An arginine projecting from a helix, with histidines and phenylalanines for company, marks this site on 2,4-dihydroxyhept-2-ene-1,7-dioic acid aldolase from Alphaproteobacteria. The binder is a 120-residue nanobody. All structures and binding effects here are computed predictions, not measurements.

Target sequence: MPTATASYQTENGRRYLIQLCKHFAHKIDVEYDAEHGGNGRCSFGPAAAKMSADDTGIRFALSAPDEESLDRGKGVIESHLVRFAFREKLERLDWKSAEPA

Starting nanobody: QVQLVESGGGMVQPGGSLRLSCAASGFTFGDYEMSWVRRAPGKGPEWVSYIDSKAYLMIYADSVKGRFTISRDNAKNTLYLQMNSLKPEDTALYYCARESQYEPSIYDYWGQGTQVTVSS

This is the structural model for those sequences.
């Protein structure tokens, strides 16, 4: 099963986790720490995302049944985080694969 | 000036199909998530389908899963909704709605809607 991880160093990690999860919560099944922003999980189509955050950053772990689904999930997470973190000029995430295709 | 113009509605028998289009102008269409929202007679707005700005993710209300397909063509600034196996319950005014980039479930612009009527 293809997997990938990424992290972003920022003091706003908890806020971004909440913002991302809240963005999708009315449309898909999302479980997250709405009060503190420490943890979250949701599905982006066939891709499953787990998130964690603290005052040093936000981290993502993504898994999917195939590489195309994994890449689409990366795209969803990255495009939203780049938008949320525009004041910090984030342009992309550096995804690291644990199981290459 | 942001404009969203829906088209493709009409009258169709149960089991029929329609394809809705939404022409967008006045903004960078490819940067925005979009939704279709409908209002049936005597009811409030009901979210139908969502597509992210790059078409990586499409989401559907349970009532339309398997029957409706959302798509977009960012080169033509157009959003689409293919509606198959239509039922009388799908009768509604259908709106193309632009999602807020900062607040979930907030639509900052929508069109005037296109009427879909499903009856025998």
């Amino acid at each position: 099963m293809p997997t990938a991880t990424a992290s972003y160093q920022t003091e706003n990690g908890r806020r971004y986790l909440i913002q991302l999860c809240k963005h999708f919560a009315h449309k898909i099944d999302v479980e997250y720490d709405a009060e503190h922003g420490g943890n979250g999980r949701c599905s982006f189509g066939p891709a499953a995302a787990k998130m964690s955050a603290d005052d040093t950053g936000i981290r993502f772990a993504l898994s999917a049944p195939d590489e195309e689904s994994l890449d689409r999930g990366k795209g969803v997470i990255e495009s939203h985080l780049v938008r949320f973190a525009f004041r910090e000029k984030l342009e992309r995430l550096d995804w690291k694969s644990a199981e290459p295709a | 000036q942001v404009q969203l113009v829906e088209s493709g509605g009409g009258m169709v028998q149960p089991g029929g199909s329609l394809r809705l289009s939404c022409a967008a102008s006045g903004f960078t269409f490819g940067d925005y998530e979009m939704s279709w929202v409908r209002r049936a007679p005597g009811k409030g707005p009901e979210w139908v389908s969502y597509i992210d700005s790059k078409a990586y993710l499409m989401i559907y209300a349970d009532s339309v899963k398997g029957r409706f397909t959302i798509s977009r063509d960012n080169a033509k600034n157009t959003l689409y909704l293919q509606m198959n196996s239509l039922k009388p319950e799908d009768t509604a005014l259908y709106y193309c709605a632009r999602e807020s980039q900062y607040e979930p479930s907030i639509y900052d612009y929508w069109g005037q809607g296109t009427q879909v009527t499903v009856s025998s």

Numbering runs sequentially along each chain, without an antibody scheme, and every mutation is in the binder. Initially, binder Glu33 forms a salt bridge with target Arg83, while binder Trp47, Tyr50, Ile59 and Glu99 surround target Lys27.

Problem: What does Tyr56→Phe/Pro104→Gln do to the starting design?

Solution: The predicted effect is neutral, so the start is retained. In CDR2, Phe56 lies against target Arg72 and Gly75 as tyrosine does. In CDR3, Gln104 gives up proline's contacts with target Lys22 and His23, and binder Ser105 leaves target His26, at no evident net cost.

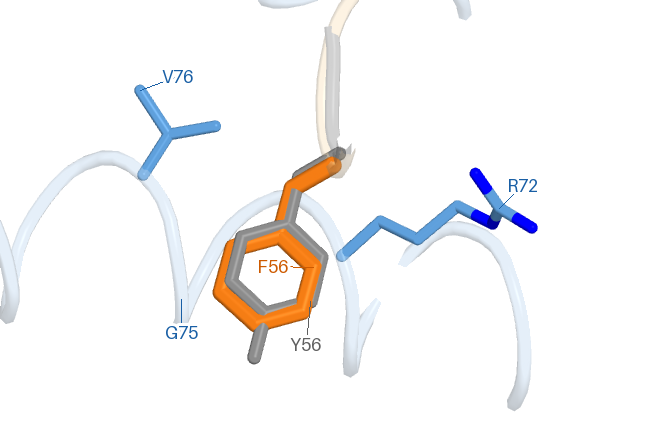
Tyr56→Phe beside target Arg72, Gly75 and Val76, with the old side chain gray, the new one orange and target residues blue. Dashes in these pictures mark polar contacts in a single prediction; the description keeps to bonds found in a majority of the models.

Problem: How does Glu33→Ser fare in CDR1?

Solution: It severely underperforms the start in silico. Glutamate hydrogen-bonds to target His23 and His80 besides pairing with Arg83. The serine variant cannot be placed reliably on the target, plausibly because a short, neutral side chain cannot sustain that network.

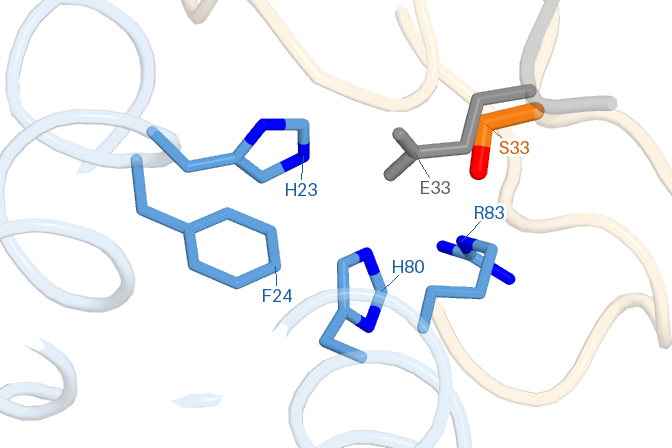
Glu33→Ser with target His23, Phe24, His80 and Arg83.

Problem: How does Glu33→Asp fare at the same position?

Solution: The predicted effect is positive, making this the best design so far. Aspartate keeps both hydrogen bonds and the salt bridge, though it no longer rests against target His80. The carboxylate seems to be what matters, and a shorter, less flexible chain may cost less to hold in place.

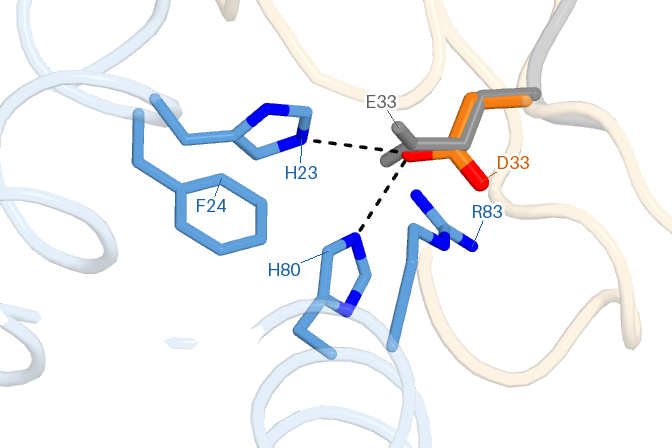
Glu33→Asp among target His23, Phe24, His80 and Arg83.

Problem: With Asp33 carried forward, what follows from Tyr56→Phe alone?

Solution: It is predicted to be tolerated, without a gain, and is not adopted. The ring still meets target Arg72, Gly75 and Val76, and a backbone hydrogen bond to Arg72 appears, while binder Tyr102 loses target Phe86. The hydroxyl looks dispensable.

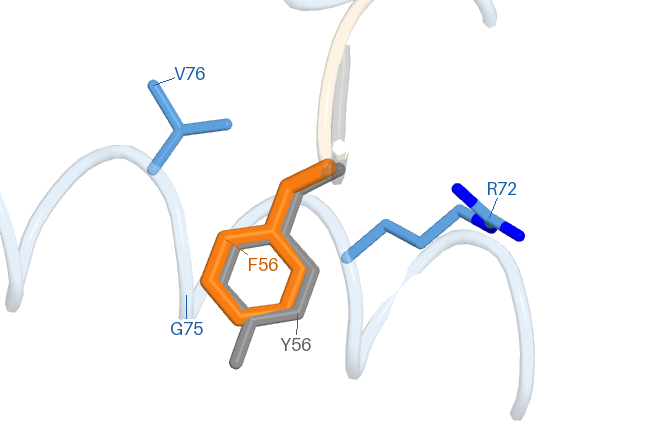
Tyr56→Phe near target Arg72, Gly75 and Val76.

Problem: What is the effect of Ser105→Thr in CDR3?

Solution: The variant is level in silico with the best design so far, which stands. Serine touches and hydrogen-bonds to target His26, whereas threonine finds no lasting partner. Binder Leu57 and Tyr102 also lose target Phe24 and Phe86, respectively, suggesting some slack in these contacts.

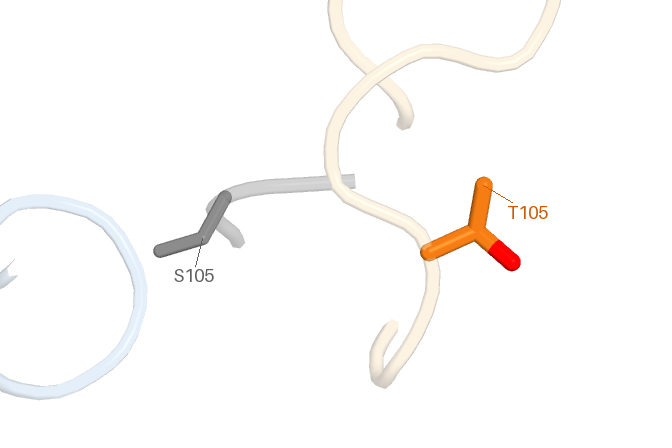
Ser105→Thr, with the old binder laid onto the new pose and no target residue close enough to draw.

Problem: What happens with Tyr56→Thr?

Solution: This mutation is predicted to be highly damaging. Tyrosine covers target Arg72, Gly75 and Val76, but threonine yields no trustworthy complex. Glycine leaves a shallow hollow on a helix, which a broad ring can probably fill better than a small branched side chain.

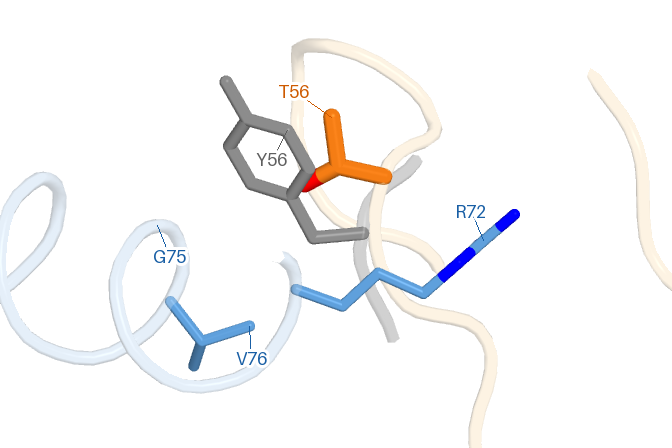
Tyr56→Thr alongside target Arg72, Gly75 and Val76.

Problem: How does CDR2 respond to Tyr50→Ala/Ile59→Asp?

Solution: The predicted effect is strongly negative, and the binding geometry becomes uncertain. Tyr50 normally leans on target Phe24 and Lys27, and binder Ile59 on target Lys27 and Ile28. Removing the ring or putting a charge against this largely nonpolar surface could each be responsible.

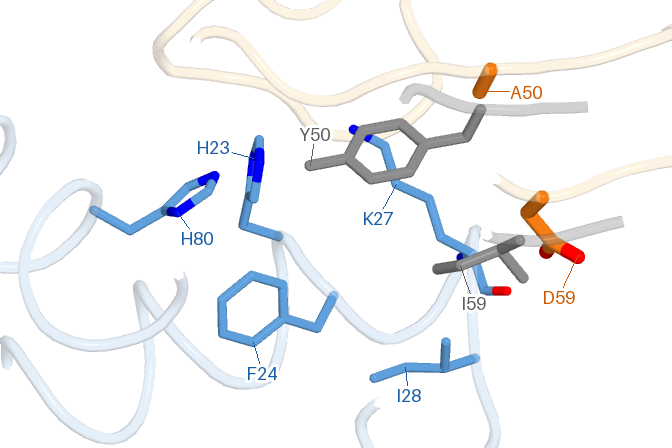
Tyr50→Ala/Ile59→Asp with target His23, Phe24, Lys27, Ile28 and His80.

Problem: What does Tyr102→Val change in CDR3?

Solution: Predicted performance hardly moves, and tyrosine stays. Its ring touches target Phe86, while valine makes no persistent contact, so this aromatic pairing appears to contribute little in this design.

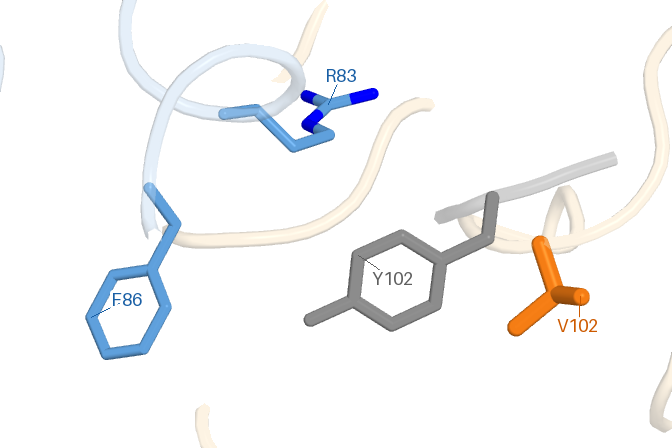
Tyr102→Val near target Arg83 and Phe86.

Problem: How does Tyr50→Asn/Tyr102→Thr compare with the best design so far?

Solution: It underperforms in silico. The mutations remove the rings that meet target Phe24, Lys27 and Phe86, and no dependable arrangement emerges. Since valine is tolerated at binder position 102, losing Tyr50 is the likelier cause, although this pair does not isolate it.

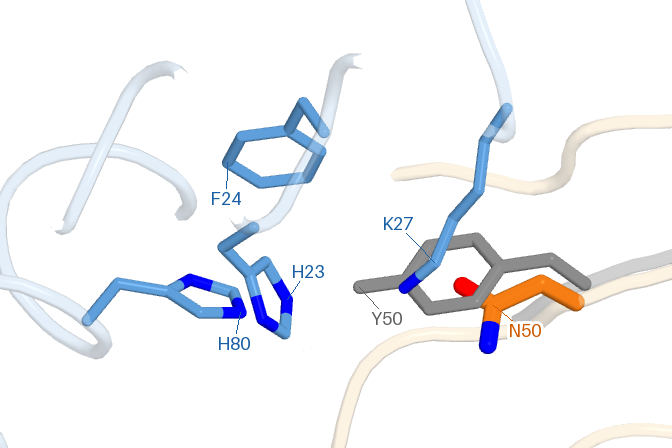
Tyr50→Asn beside target His23, Phe24, Lys27 and His80.

Problem: What comes of Tyr56→Trp?

Solution: Tryptophan is predicted to be advantageous and joins Asp33 in the best design so far. It retains contact with target Arg72, Gly75 and Val76 and adds a backbone hydrogen bond to Arg72. Phenylalanine makes that bond too without benefit, so broader coverage by the larger ring is the more plausible explanation.

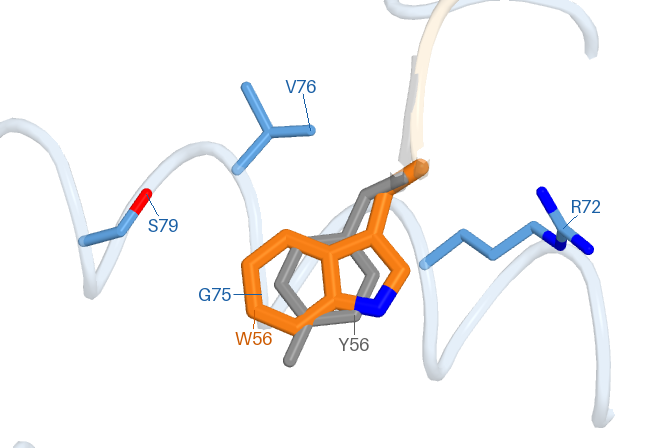
Tyr56→Trp with target Arg72, Gly75, Val76 and Ser79.

Problem: On this background, what does Tyr102→Asn do?

Solution: Its predicted effect is negative. Tyr102 now lies against target Arg83 and Phe86 and has a backbone hydrogen bond to target Gln19; asparagine keeps none of these. Binder Ser53, Pro104 and Ser105 also lose interactions with target Arg83, Lys22 and His26, respectively, although binder Ile106 reaches His26. Given the earlier tolerance of valine, tyrosine may matter more in this background, or the loop may accommodate a small polar residue poorly.

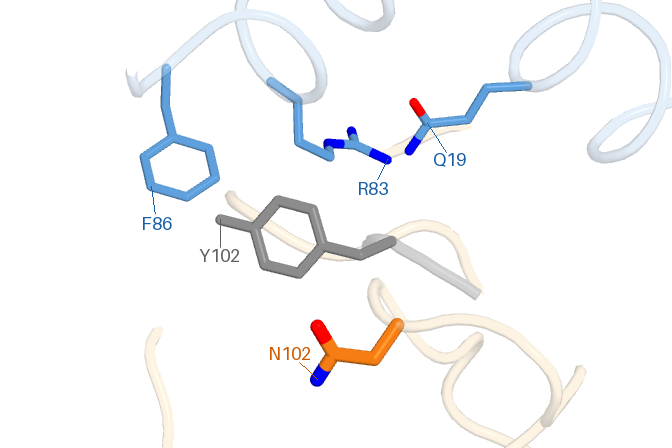
Tyr102→Asn near target Gln19, Arg83 and Phe86.

Problem: How does CDR3 respond to Glu99→Tyr/Gln101→Arg?

Solution: The variant outperforms the best design so far by a wide margin in silico and replaces it. Tyr99 trades a salt bridge to target Lys27 for packing against that lysine and target His23. Binder Arg101 rests on target Arg83 as glutamine does, despite their like charges. Binder Pro104 gains target Gln19 and Phe84, binder Ser105 swaps its hydrogen bond to target His26 for a backbone one to His23, and binder Tyr102 loses its bond to Gln19. Closer packing across the loop may explain the gain, but neither mutation can be credited alone.

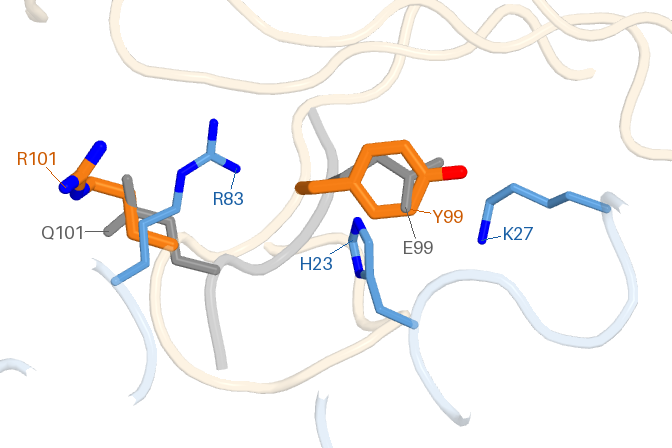
Glu99→Tyr/Gln101→Arg with target His23, Lys27 and Arg83.

Problem: What follows from Arg101→Glu/Pro104→Glu?

Solution: The pair is predicted to be severely damaging. Glu101 still touches target Arg83, without the charge repulsion, and binder Glu104 forms a salt bridge with target Lys22. However, proline's contacts with target Gln19, His23 and Phe84 vanish, and binder Ser105 and Leu57 lose target His23 and Phe24. A new hydrogen bond from binder Tyr99 to target Lys27 does not compensate. The loop's fit may count for more than charge pairing.

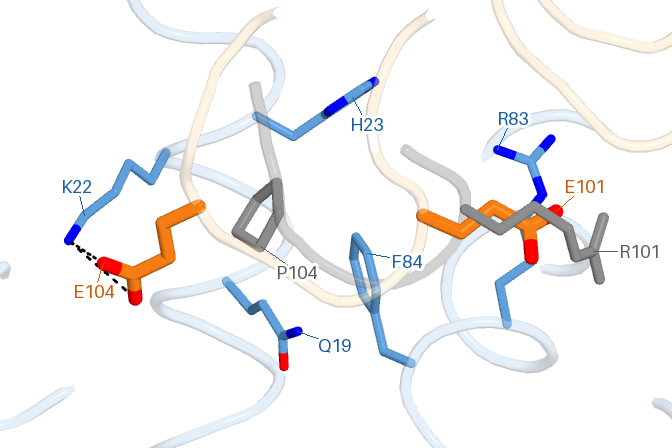
Arg101→Glu/Pro104→Glu among target Gln19, Lys22, His23, Arg83 and Phe84.

Problem: What does Met58→Trp do in CDR2?

Solution: It makes no appreciable difference in silico, so methionine remains. Tryptophan reaches target Arg72, whereas methionine has no stable partner. An added contact need not improve a design.

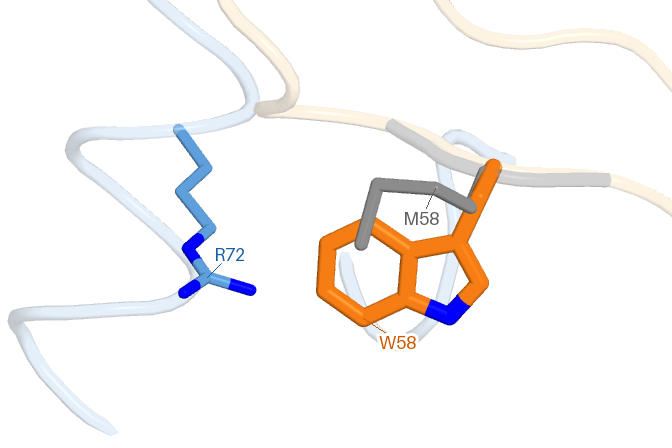
Met58→Trp beside target Arg72.

Problem: How does Trp56→Phe fare?

Solution: Phenylalanine underperforms in silico, and tryptophan is kept. The smaller ring holds target Arg72 and Gly75 but loses Val76, consistent with this patch favoring a wide aromatic surface.

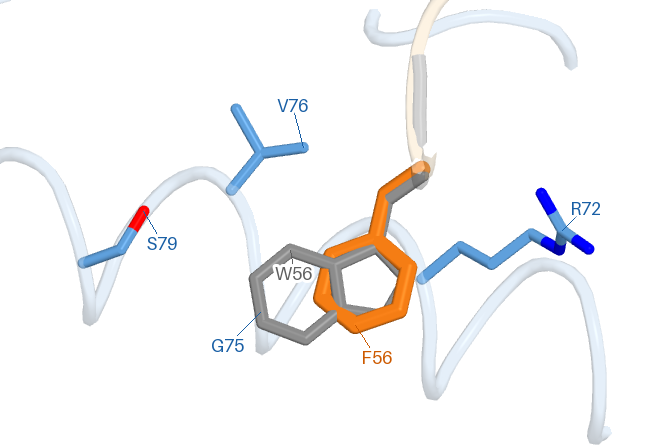
Trp56→Phe with target Arg72, Gly75, Val76 and Ser79.

Problem: What is the effect of Tyr50→Arg/Ser53→Leu in CDR2?

Solution: The predicted effect is sharply negative, with no credible placement on the target. Arginine replaces the ring against target Phe24 and Lys27 with a positive charge, while leucine lacks the hydroxyl of Ser53, a hydrogen-bond partner of target Arg83. Either change could be to blame.

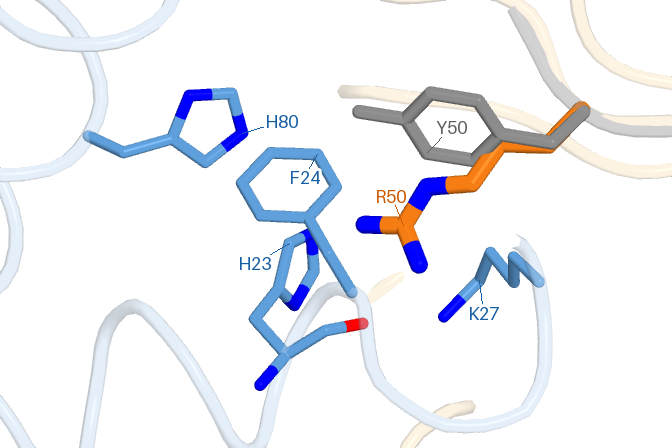
Tyr50→Arg, with the variant laid onto the earlier design's pose, near target His23, Phe24, Lys27 and His80.

The best design overall carries Glu33→Asp/Tyr56→Trp/Glu99→Tyr/Gln101→Arg. It far outperforms the start in silico, and its interface is predicted with confidence.

Final nanobody: QVQLVESGGGMVQPGGSLRLSCAASGFTFGDYDMSWVRRAPGKGPEWVSYIDSKAWLMIYADSVKGRFTISRDNAKNTLYLQMNSLKPEDTALYYCARYSRYEPSIYDYWGQGTQVTVSS

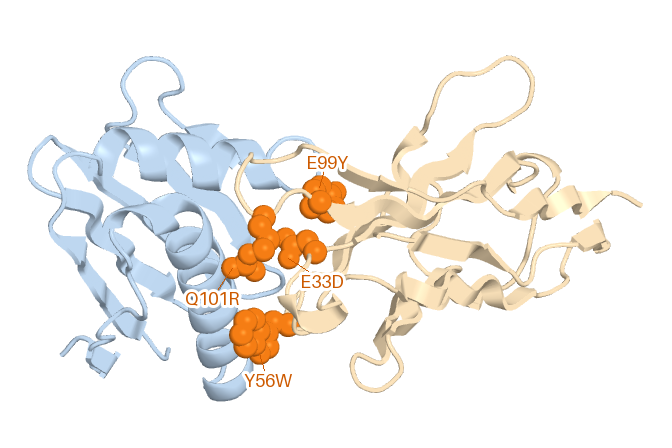
The final complex, with the target pale blue, the binder pale orange and side chains that differ from the start as orange spheres.

Against this target, the predictions favor a short carboxylate at binder position 33, facing target His23, His80 and Arg83, and a large aromatic at binder position 56, ideally tryptophan, over target Arg72, Gly75 and Val76. Binder Trp47, Tyr50, Leu57 and Ile59 supply aromatic and aliphatic packing around target Phe24 and Lys27. In CDR3, the favored combination is Tyr99 with Arg101, keeping Tyr102 and Pro104. Binder positions 58 and 105 look more permissive.

The predictions argue against serine at binder position 33, threonine at 56, asparagine at 102 and paired glutamates at 101 and 104. Every variant lacking Tyr50 also underperforms in silico, though always with a second mutation. Beyond the acidic anchor at position 33, close packing appears more valuable than additional salt bridges.